Side-chain edits in a minibinder against an enoyl-CoA hydratase

The target, enoyl-CoA hydratase from Actinosynnema: MVLTLHVLDGVAVVRADRPLECELGPLLEVLPVVASRGAGVLHGCFLPASGPREVALAPRRQVAAQRALLVRVCASLTASGIPLIAAVDGHAGGSGWELASACGSRVLAEEAVVVGLTGGRVLHGRALDARAALRTGLVDRVAPAWRVVLDAIELAAERRRLPTPSRACRTTA

The starting 81-residue minibinder: MSIKERVEKGEIGIFEVGPELNKERKKRIFQVFAGSKALVVTFDKNANVIKTKAVNLKGKPVEMDEKFIKQVIEFLKKRLK

This is the structural model for those sequences.
Amino acid sequence: MVLTLHVLDGVAVVRADRPLECELGPLLEVLPVVASRGAGVLHGCFLPASGPREVALAPRRQVAAQRALLVRVCASLTASGIPLIAAVDGHAGGSGWELASACGSRVLAEEAVVVGLTGGRVLHGRALDARAALRTGLVDRVAPAWRVVLDAIELAAERRRLPTPSRACRTTA
Amino acid sequence: MSIKERVEKGEIGIFEVGPELNKERKKRIFQVFAGSKALVVTFDKNANVIKTKAVNLKGKPVEMDEKFIKQVIEFLKKRLK
Repeated sequence: MVLTLHVLDGVAVVRADRPLECELGPLLEVLPVVASRGAGVLHGCFLPASGPREVALAPRRQVAAQRALLVRVCASLTASGIPLIAAVDGHAGGSGWELASACGSRVLAEEAVVVGLTGGRVLHGRALDARAALRTGLVDRVAPAWRVVLDAIELAAERRRLPTPSRACRTTA
Repeated sequence: MSIKERVEKGEIGIFEVGPELNKERKKRIFQVFAGSKALVVTFDKNANVIKTKAVNLKGKPVEMDEKFIKQVIEFLKKRLK
């Protein structure tokens, strides 16, 4: 099983052992289950799965297919219809950060940096530390790494939406 | 019921904390969720336990059964090899 799913305080917590970008197919498949629980947390490594050299050497059709899948997953995360929190308890960047950004909210470890915001490459002059990420609105909360998943669960639980009120119920016409 | 069986049933969740942060320091930190409590275990590079912390979901210290703590630590050690 490439992804694990656990329900903690009514929140569906999805975790991967590999970079989340390695698990895009399984992630796309699990999102309806997460949505059915009414609140979710996405936890794992938010760094790119592949370095620039690996991408440069890969067949172009394969690179394009992987990019298309990433776009699909990000669209699905954005459109989930539930509180969905990225629990970023390590360094993040590049295409991995796109996954975190597609979630409705983000909790970042105070020990972490966000790197390569425009690419998958880590460069000193492009690293943004956790306090700067919080000040600029890139993340919603900063916490010590050991609390990041706990804080994400708390936020998700507080924001949890019942599935009964639909868009139709909010429409007067 | 064993720790392994409880993990497979989803009663216990095992989450590694910031593996990308810990590789450079050669430490591994795990959070083990059981019910409304979590056990935080820190291992050194040789899989020796250097710290344990039992907390609730708010991150506040709580009591946790010592036998359970030992069982979880032994289970995690097998995974570190």

The site spanned a target helix bearing Trp146, Val149 and Leu150, strands bearing His6, Leu8, Val13, Arg15 and His43, and loops around His91 and Glu111. All structures and changes in binding described here were computed, and none was checked by experiment. Each variant was compared with its parent, the best design up to that point.

The first variant combined K53E and V55A, and predicted affinity was far lower. In the parent, binder Lys53 lay against target Trp146, while Val55 on the same strand grazed Trp146 and Leu150. The variant had no reliable bound model, so the charge reversal and the shortened side chain could not be judged separately.

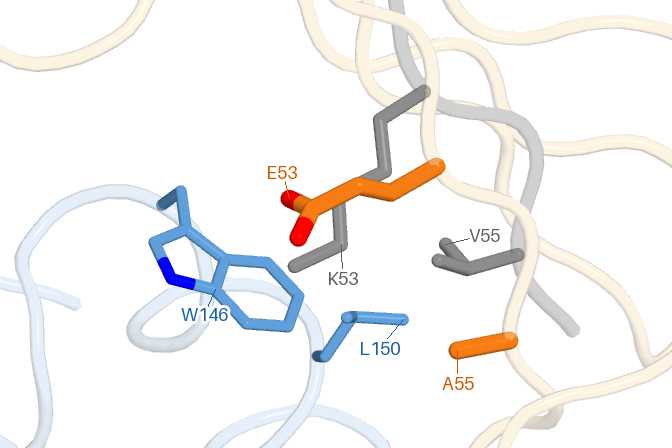
K53E and V55A near target Trp146 and Leu150, with old side chains gray, new ones orange and target residues blue. In every panel, a dashed line is a polar contact in that particular model; the description keeps to bonds found in a majority of the models.

F15V with L21E also gave much lower predicted affinity. The binder's Phe15 had covered target His6, Leu8, Val13, Arg15, His43 and Val149, and its Leu21 had rested on Gly90, His91, Glu111 and Ala112. Again no dependable complex emerged. Losing the ring and placing a carboxylate near target Glu111 were both plausible costs.

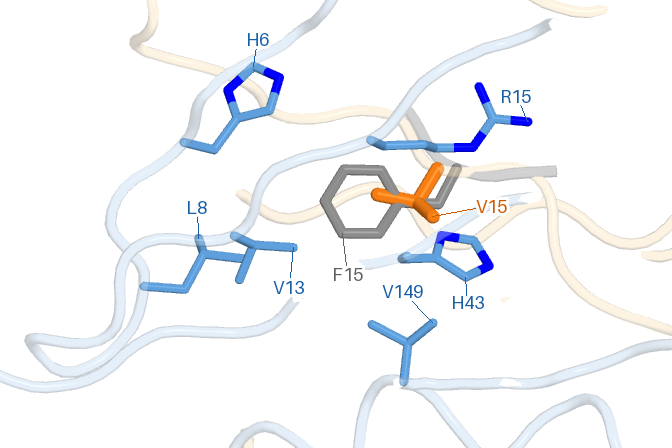
F15V with target His6, Leu8, Val13, Arg15, His43 and Val149.

Predicted affinity was lower for L21V with F33Y. The shorter binder Val21 no longer reached target Gly90. Binder Tyr33 kept the contacts Phe33 had made with target Leu8 and Leu150 but lost Val149, and Lys53 left target Trp146. Thinner packing may have outweighed a new hydrogen bond from the backbone of binder Glu16 to target Arg15.

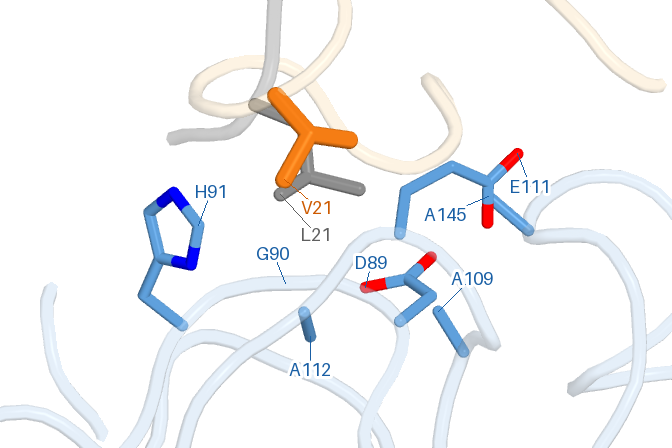
L21V among target residues including Gly90, His91, Glu111 and Ala112.

I29M raised predicted affinity and was carried forward. Ile29, on a binder strand, had made no lasting contact, whereas methionine reached target Trp146. Its longer, unbranched side chain probably fitted against the flat indole ring, a gain that came despite the loss of a backbone hydrogen bond between binder Gly18 and target Asp89.

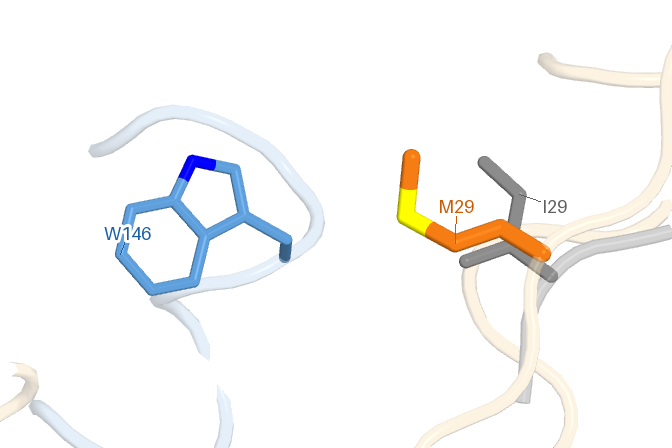
I29M beside target Trp146.

I14L with F33L left predicted affinity about the same, and the parent was retained. Binder position 14 lost its backbone hydrogen bond to target Arg15. Leu33 met target His6 and Leu8 instead of Leu8, Val149 and Leu150, while binder Ala38 took up contact with Leu150. The hydrophobic packing seemed to have been redistributed, with no clear need for a ring at 33.

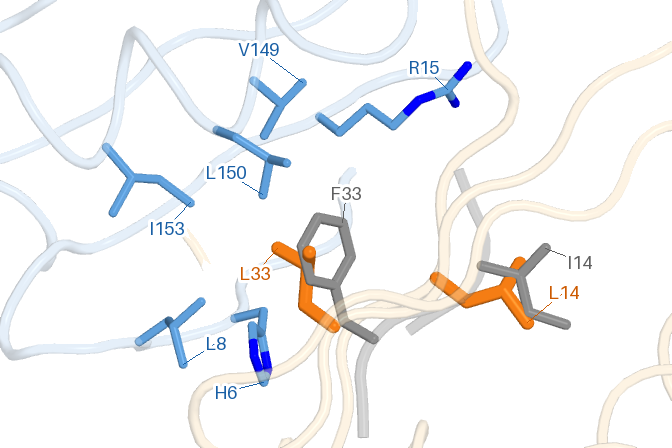
F33L and I14L with target residues including His6, Leu8, Arg15 and Leu150.

The pairing of F15L and A38V had lower predicted affinity. Binder Leu15 kept target Arg15 and His43 but gave up His6, Val13 and Val149. Val38, replacing an alanine with no stable contact, only brushed target Leu150, and binder Val40 lost Trp146. The returning Gly18 backbone bond to target Asp89 apparently did not compensate.

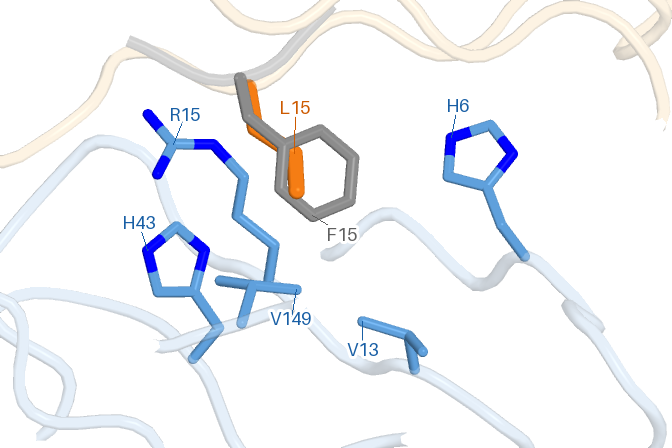
F15L with target His6, Val13, Arg15, His43 and Val149.

With E20S and L21Q, predicted affinity fell steeply. Binder Glu20 had only skimmed target Cys45 and Leu47, and serine made no persistent contact. Gln21 kept just His91 from the target patch that leucine had covered. A polar amide was probably a poor substitute for a branched hydrocarbon there, although the two edits were not separated.

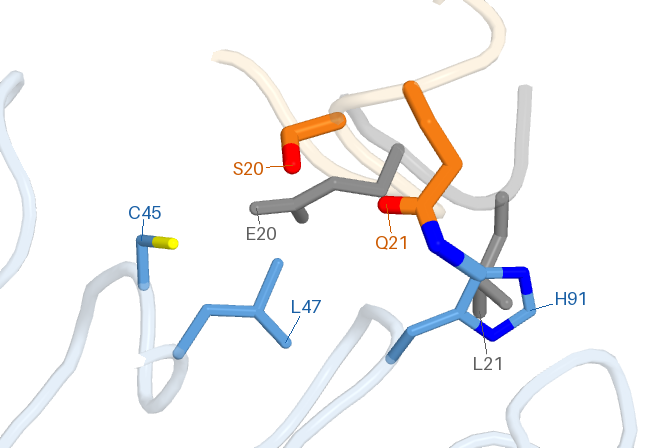
L21Q and E20S with target Cys45, Leu47 and His91, the old binder superimposed on the new pose.

G59Y alone made predicted affinity far lower. Gly59, in a binder loop, had lightly touched target Trp146, Arg147 and Leu150. Tyrosine pressed against Trp146 and Leu150, and binder Val17 also gained Trp146, but Phe15 lost target His6, Leu21 lost Ala112 and Val40 lost Trp146. The ring may have nudged the binder out of position, or the loop may have needed a backbone shape favored by glycine.

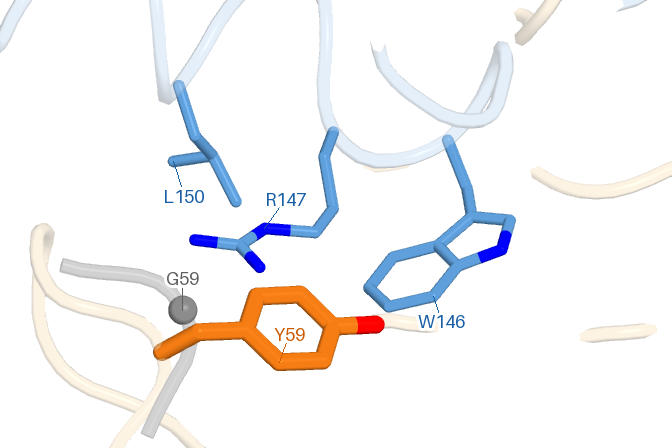
G59Y with target Trp146, Arg147 and Leu150.

I14R with L21F lowered predicted affinity. Binder Phe21 kept leucine's contacts and added target Asp89, Ala109 and Ala145, but Phe15 lost His6 and Val13. Binder Arg14 lost the backbone bond to target Arg15 and barely reached that residue. Like charges there, or excess bulk at 21, could have outweighed the broader contact.

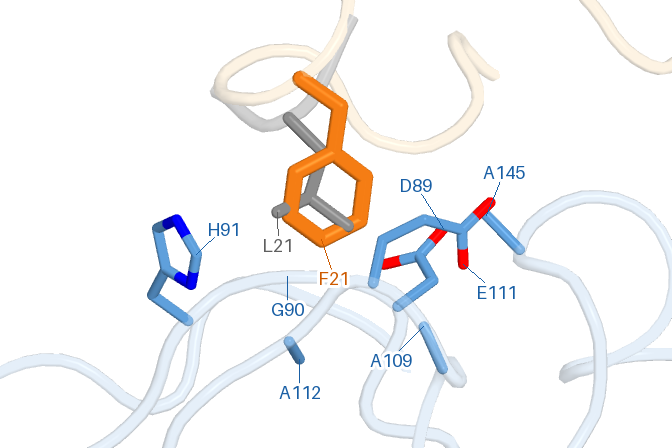
L21F among target residues including Asp89, His91, Ala109, Glu111 and Ala145.

V55A by itself gave far lower predicted affinity. Binder Val55 had rested against target Trp146 in this parent; alanine did not, and Val40 lost the same contact. Valine, which also favors strands, probably supported the surface receiving the tryptophan. This edit might thus have been enough to explain the first variant's decline.

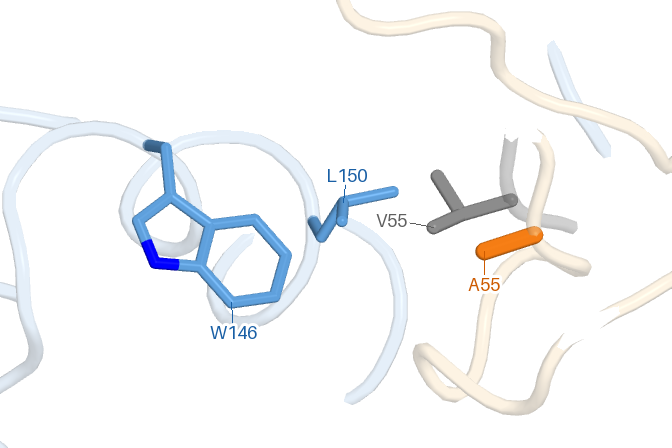
V55A with target Trp146 and Leu150.

Predicted affinity was essentially unchanged by F15L alone, which was not adopted. Binder Leu15 lost target His6 and Val13 but held Arg15, His43 and Val149, while Phe33 lost Val149. Leucine seemed to fill enough of this site, suggesting that the earlier decline with A38V owed something to that edit or to the combination.

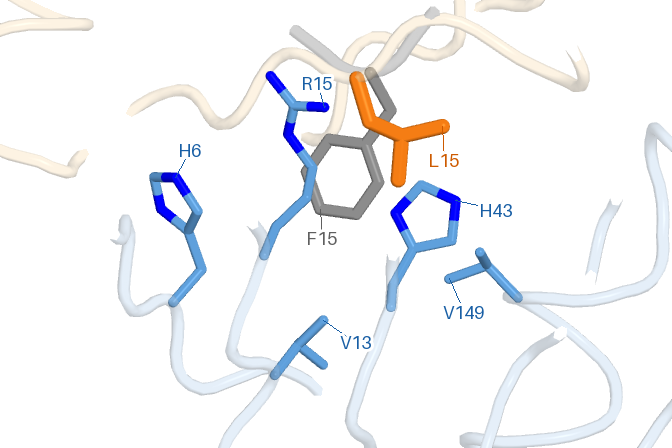
F15L with target His6, Val13, Arg15, His43 and Val149.

G13H and K67E together gave higher predicted affinity, and this variant became the parent. Binder Gly13 had scarcely reached target His6, but the new imidazole both lay against it and formed a hydrogen bond with it. Position 67, on a binder helix, had no regular target contact before or after. The histidine offered the more direct explanation, although neither edit was tested alone.

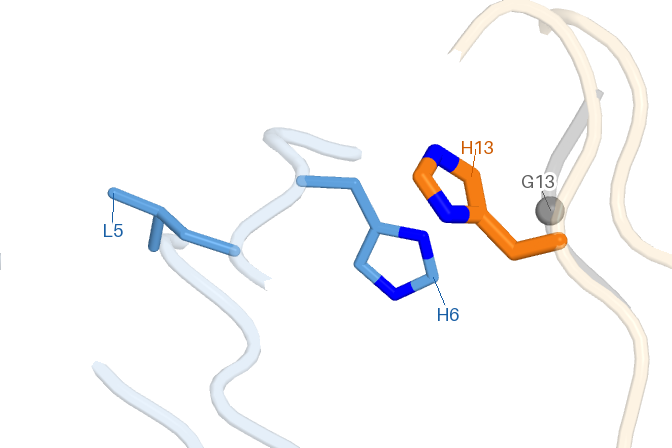
G13H with target Leu5 and His6.

For F15L with K53A, predicted affinity was much lower. Binder Leu15 matched this parent's Phe15 contacts with target Arg15, His43 and Val149. Ala53, however, lost target Trp146, as did binder Val55. Since F15L had been tolerated in the previous parent, the likelier cause was removal of the lysine, whose hydrocarbon stem and positive tip can both interact well with an aromatic ring.

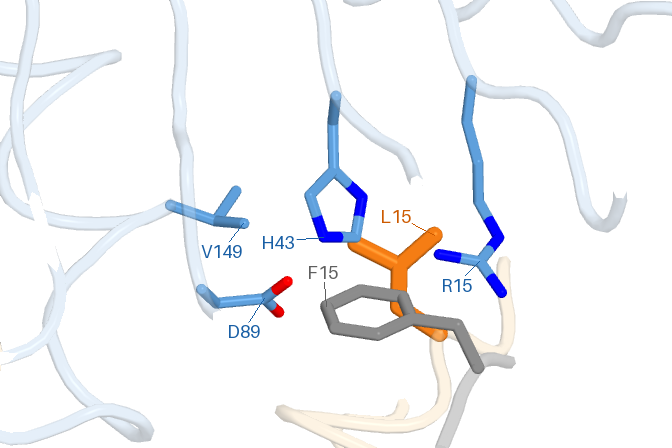
F15L with target Arg15, His43, Asp89 and Val149.

H13L with V17F made little difference to predicted affinity, so the parent stayed. Binder Leu13 gave up the hydrogen bond but touched target His6 and Arg15. Binder Phe17 added target Trp146 to valine's contact with Ala145, while Met29 lost Trp146. One partner for the tryptophan seemed simply to have replaced another.

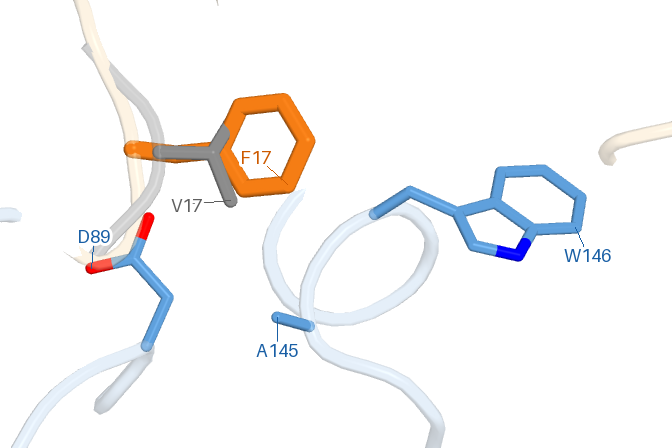
V17F with target Asp89, Ala145 and Trp146.

Predicted affinity rose with P19G and R25K, and both were carried forward. Neither original residue, in the binder's second helix, had a sustained target contact; afterward, only Gly19 grazed target Asp89. Binder His13 and Phe15 gained target Leu8, and Phe15 regained Val13, while contacts with His43, Ala145 and Val149 were lost in places across the interface. Removing the rigid proline may have let the binder settle differently, but the contacts did not clearly explain the gain.

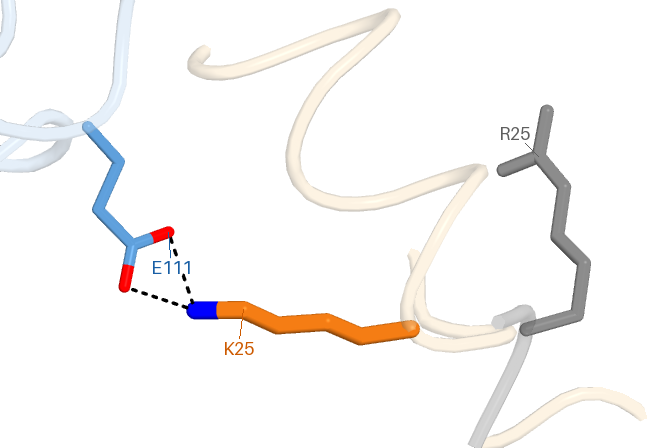
R25K with target Glu111.

I14T with K53M gave lower predicted affinity. Binder Thr14, like isoleucine in this parent, only brushed target Arg15, and Met53 still lay against Trp146. Binder Gln31 gained target Leu150 while Phe15 lost Val149. These small shifts left the cause uncertain, though lysine's positive charge may have contributed something that methionine could not.

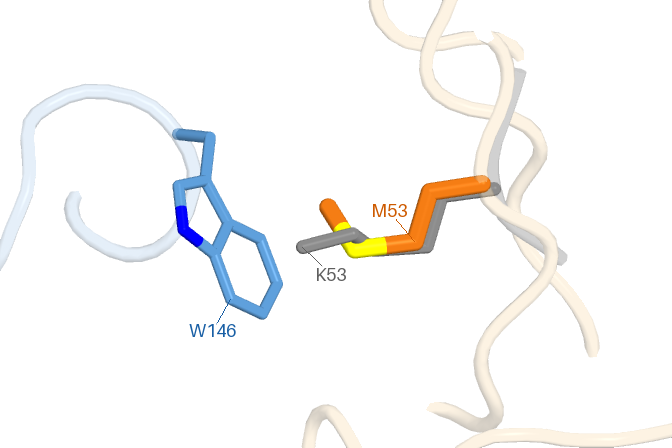
K53M beside target Trp146.

L57F left predicted affinity roughly level and was not kept. Leu57, in a binder loop, had touched target Asp9, and phenylalanine extended this to Leu8 and Ile153. The added hydrophobic contact at this edge brought no evident benefit.

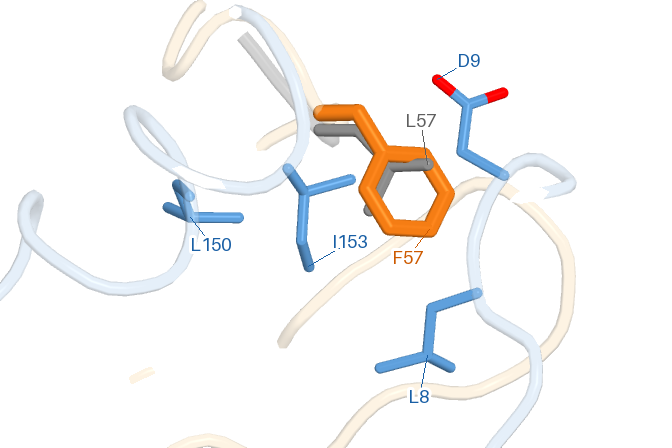
L57F with target Leu8, Asp9, Leu150 and Ile153.

The best design overall carried G13H, P19G, R25K, I29M and K67E, with a confidently modelled interface and far higher predicted affinity than the starting binder.

Its sequence: MSIKERVEKGEIHIFEVGGELNKEKKKRMFQVFAGSKALVVTFDKNANVIKTKAVNLKGKPVEMDEEFIKQVIEFLKKRLK

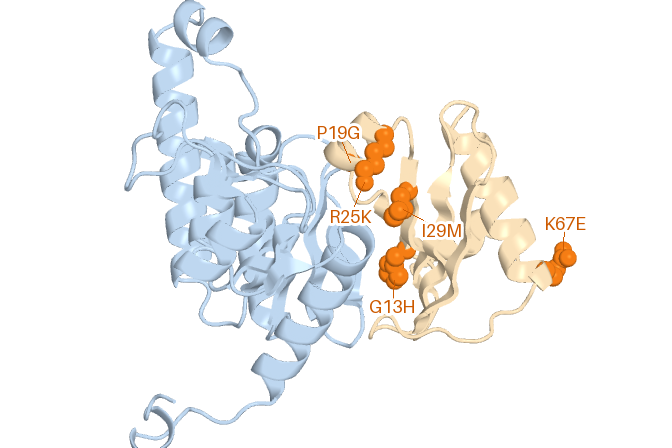
The final complex, with the target pale blue, the binder pale orange and side chains that differ from the start as orange spheres.

The predictions favored a binder that surrounded target Trp146, with methionine at 29, lysine at 53, valine at 55 and Gln31 hydrogen-bonded to the tryptophan's backbone. Against the target's strands and adjoining helix, they favored sizable hydrophobic side chains at binder positions 15 and 33, where phenylalanine served and leucine could be tolerated. Histidine at 13 suited target His6, though its hydrogen bond did not appear essential. Leucine was preferred at 21, against target Gly90, His91, Glu111 and Ala112: smaller, larger and polar replacements all fared worse, albeit always alongside a second edit.

The predictions argued against shortening Val55, replacing Lys53, putting polar groups at 21 or placing a bulky ring at 59. Extra contact alone was no guide to higher predicted affinity, since larger side chains often gained it while others lost theirs.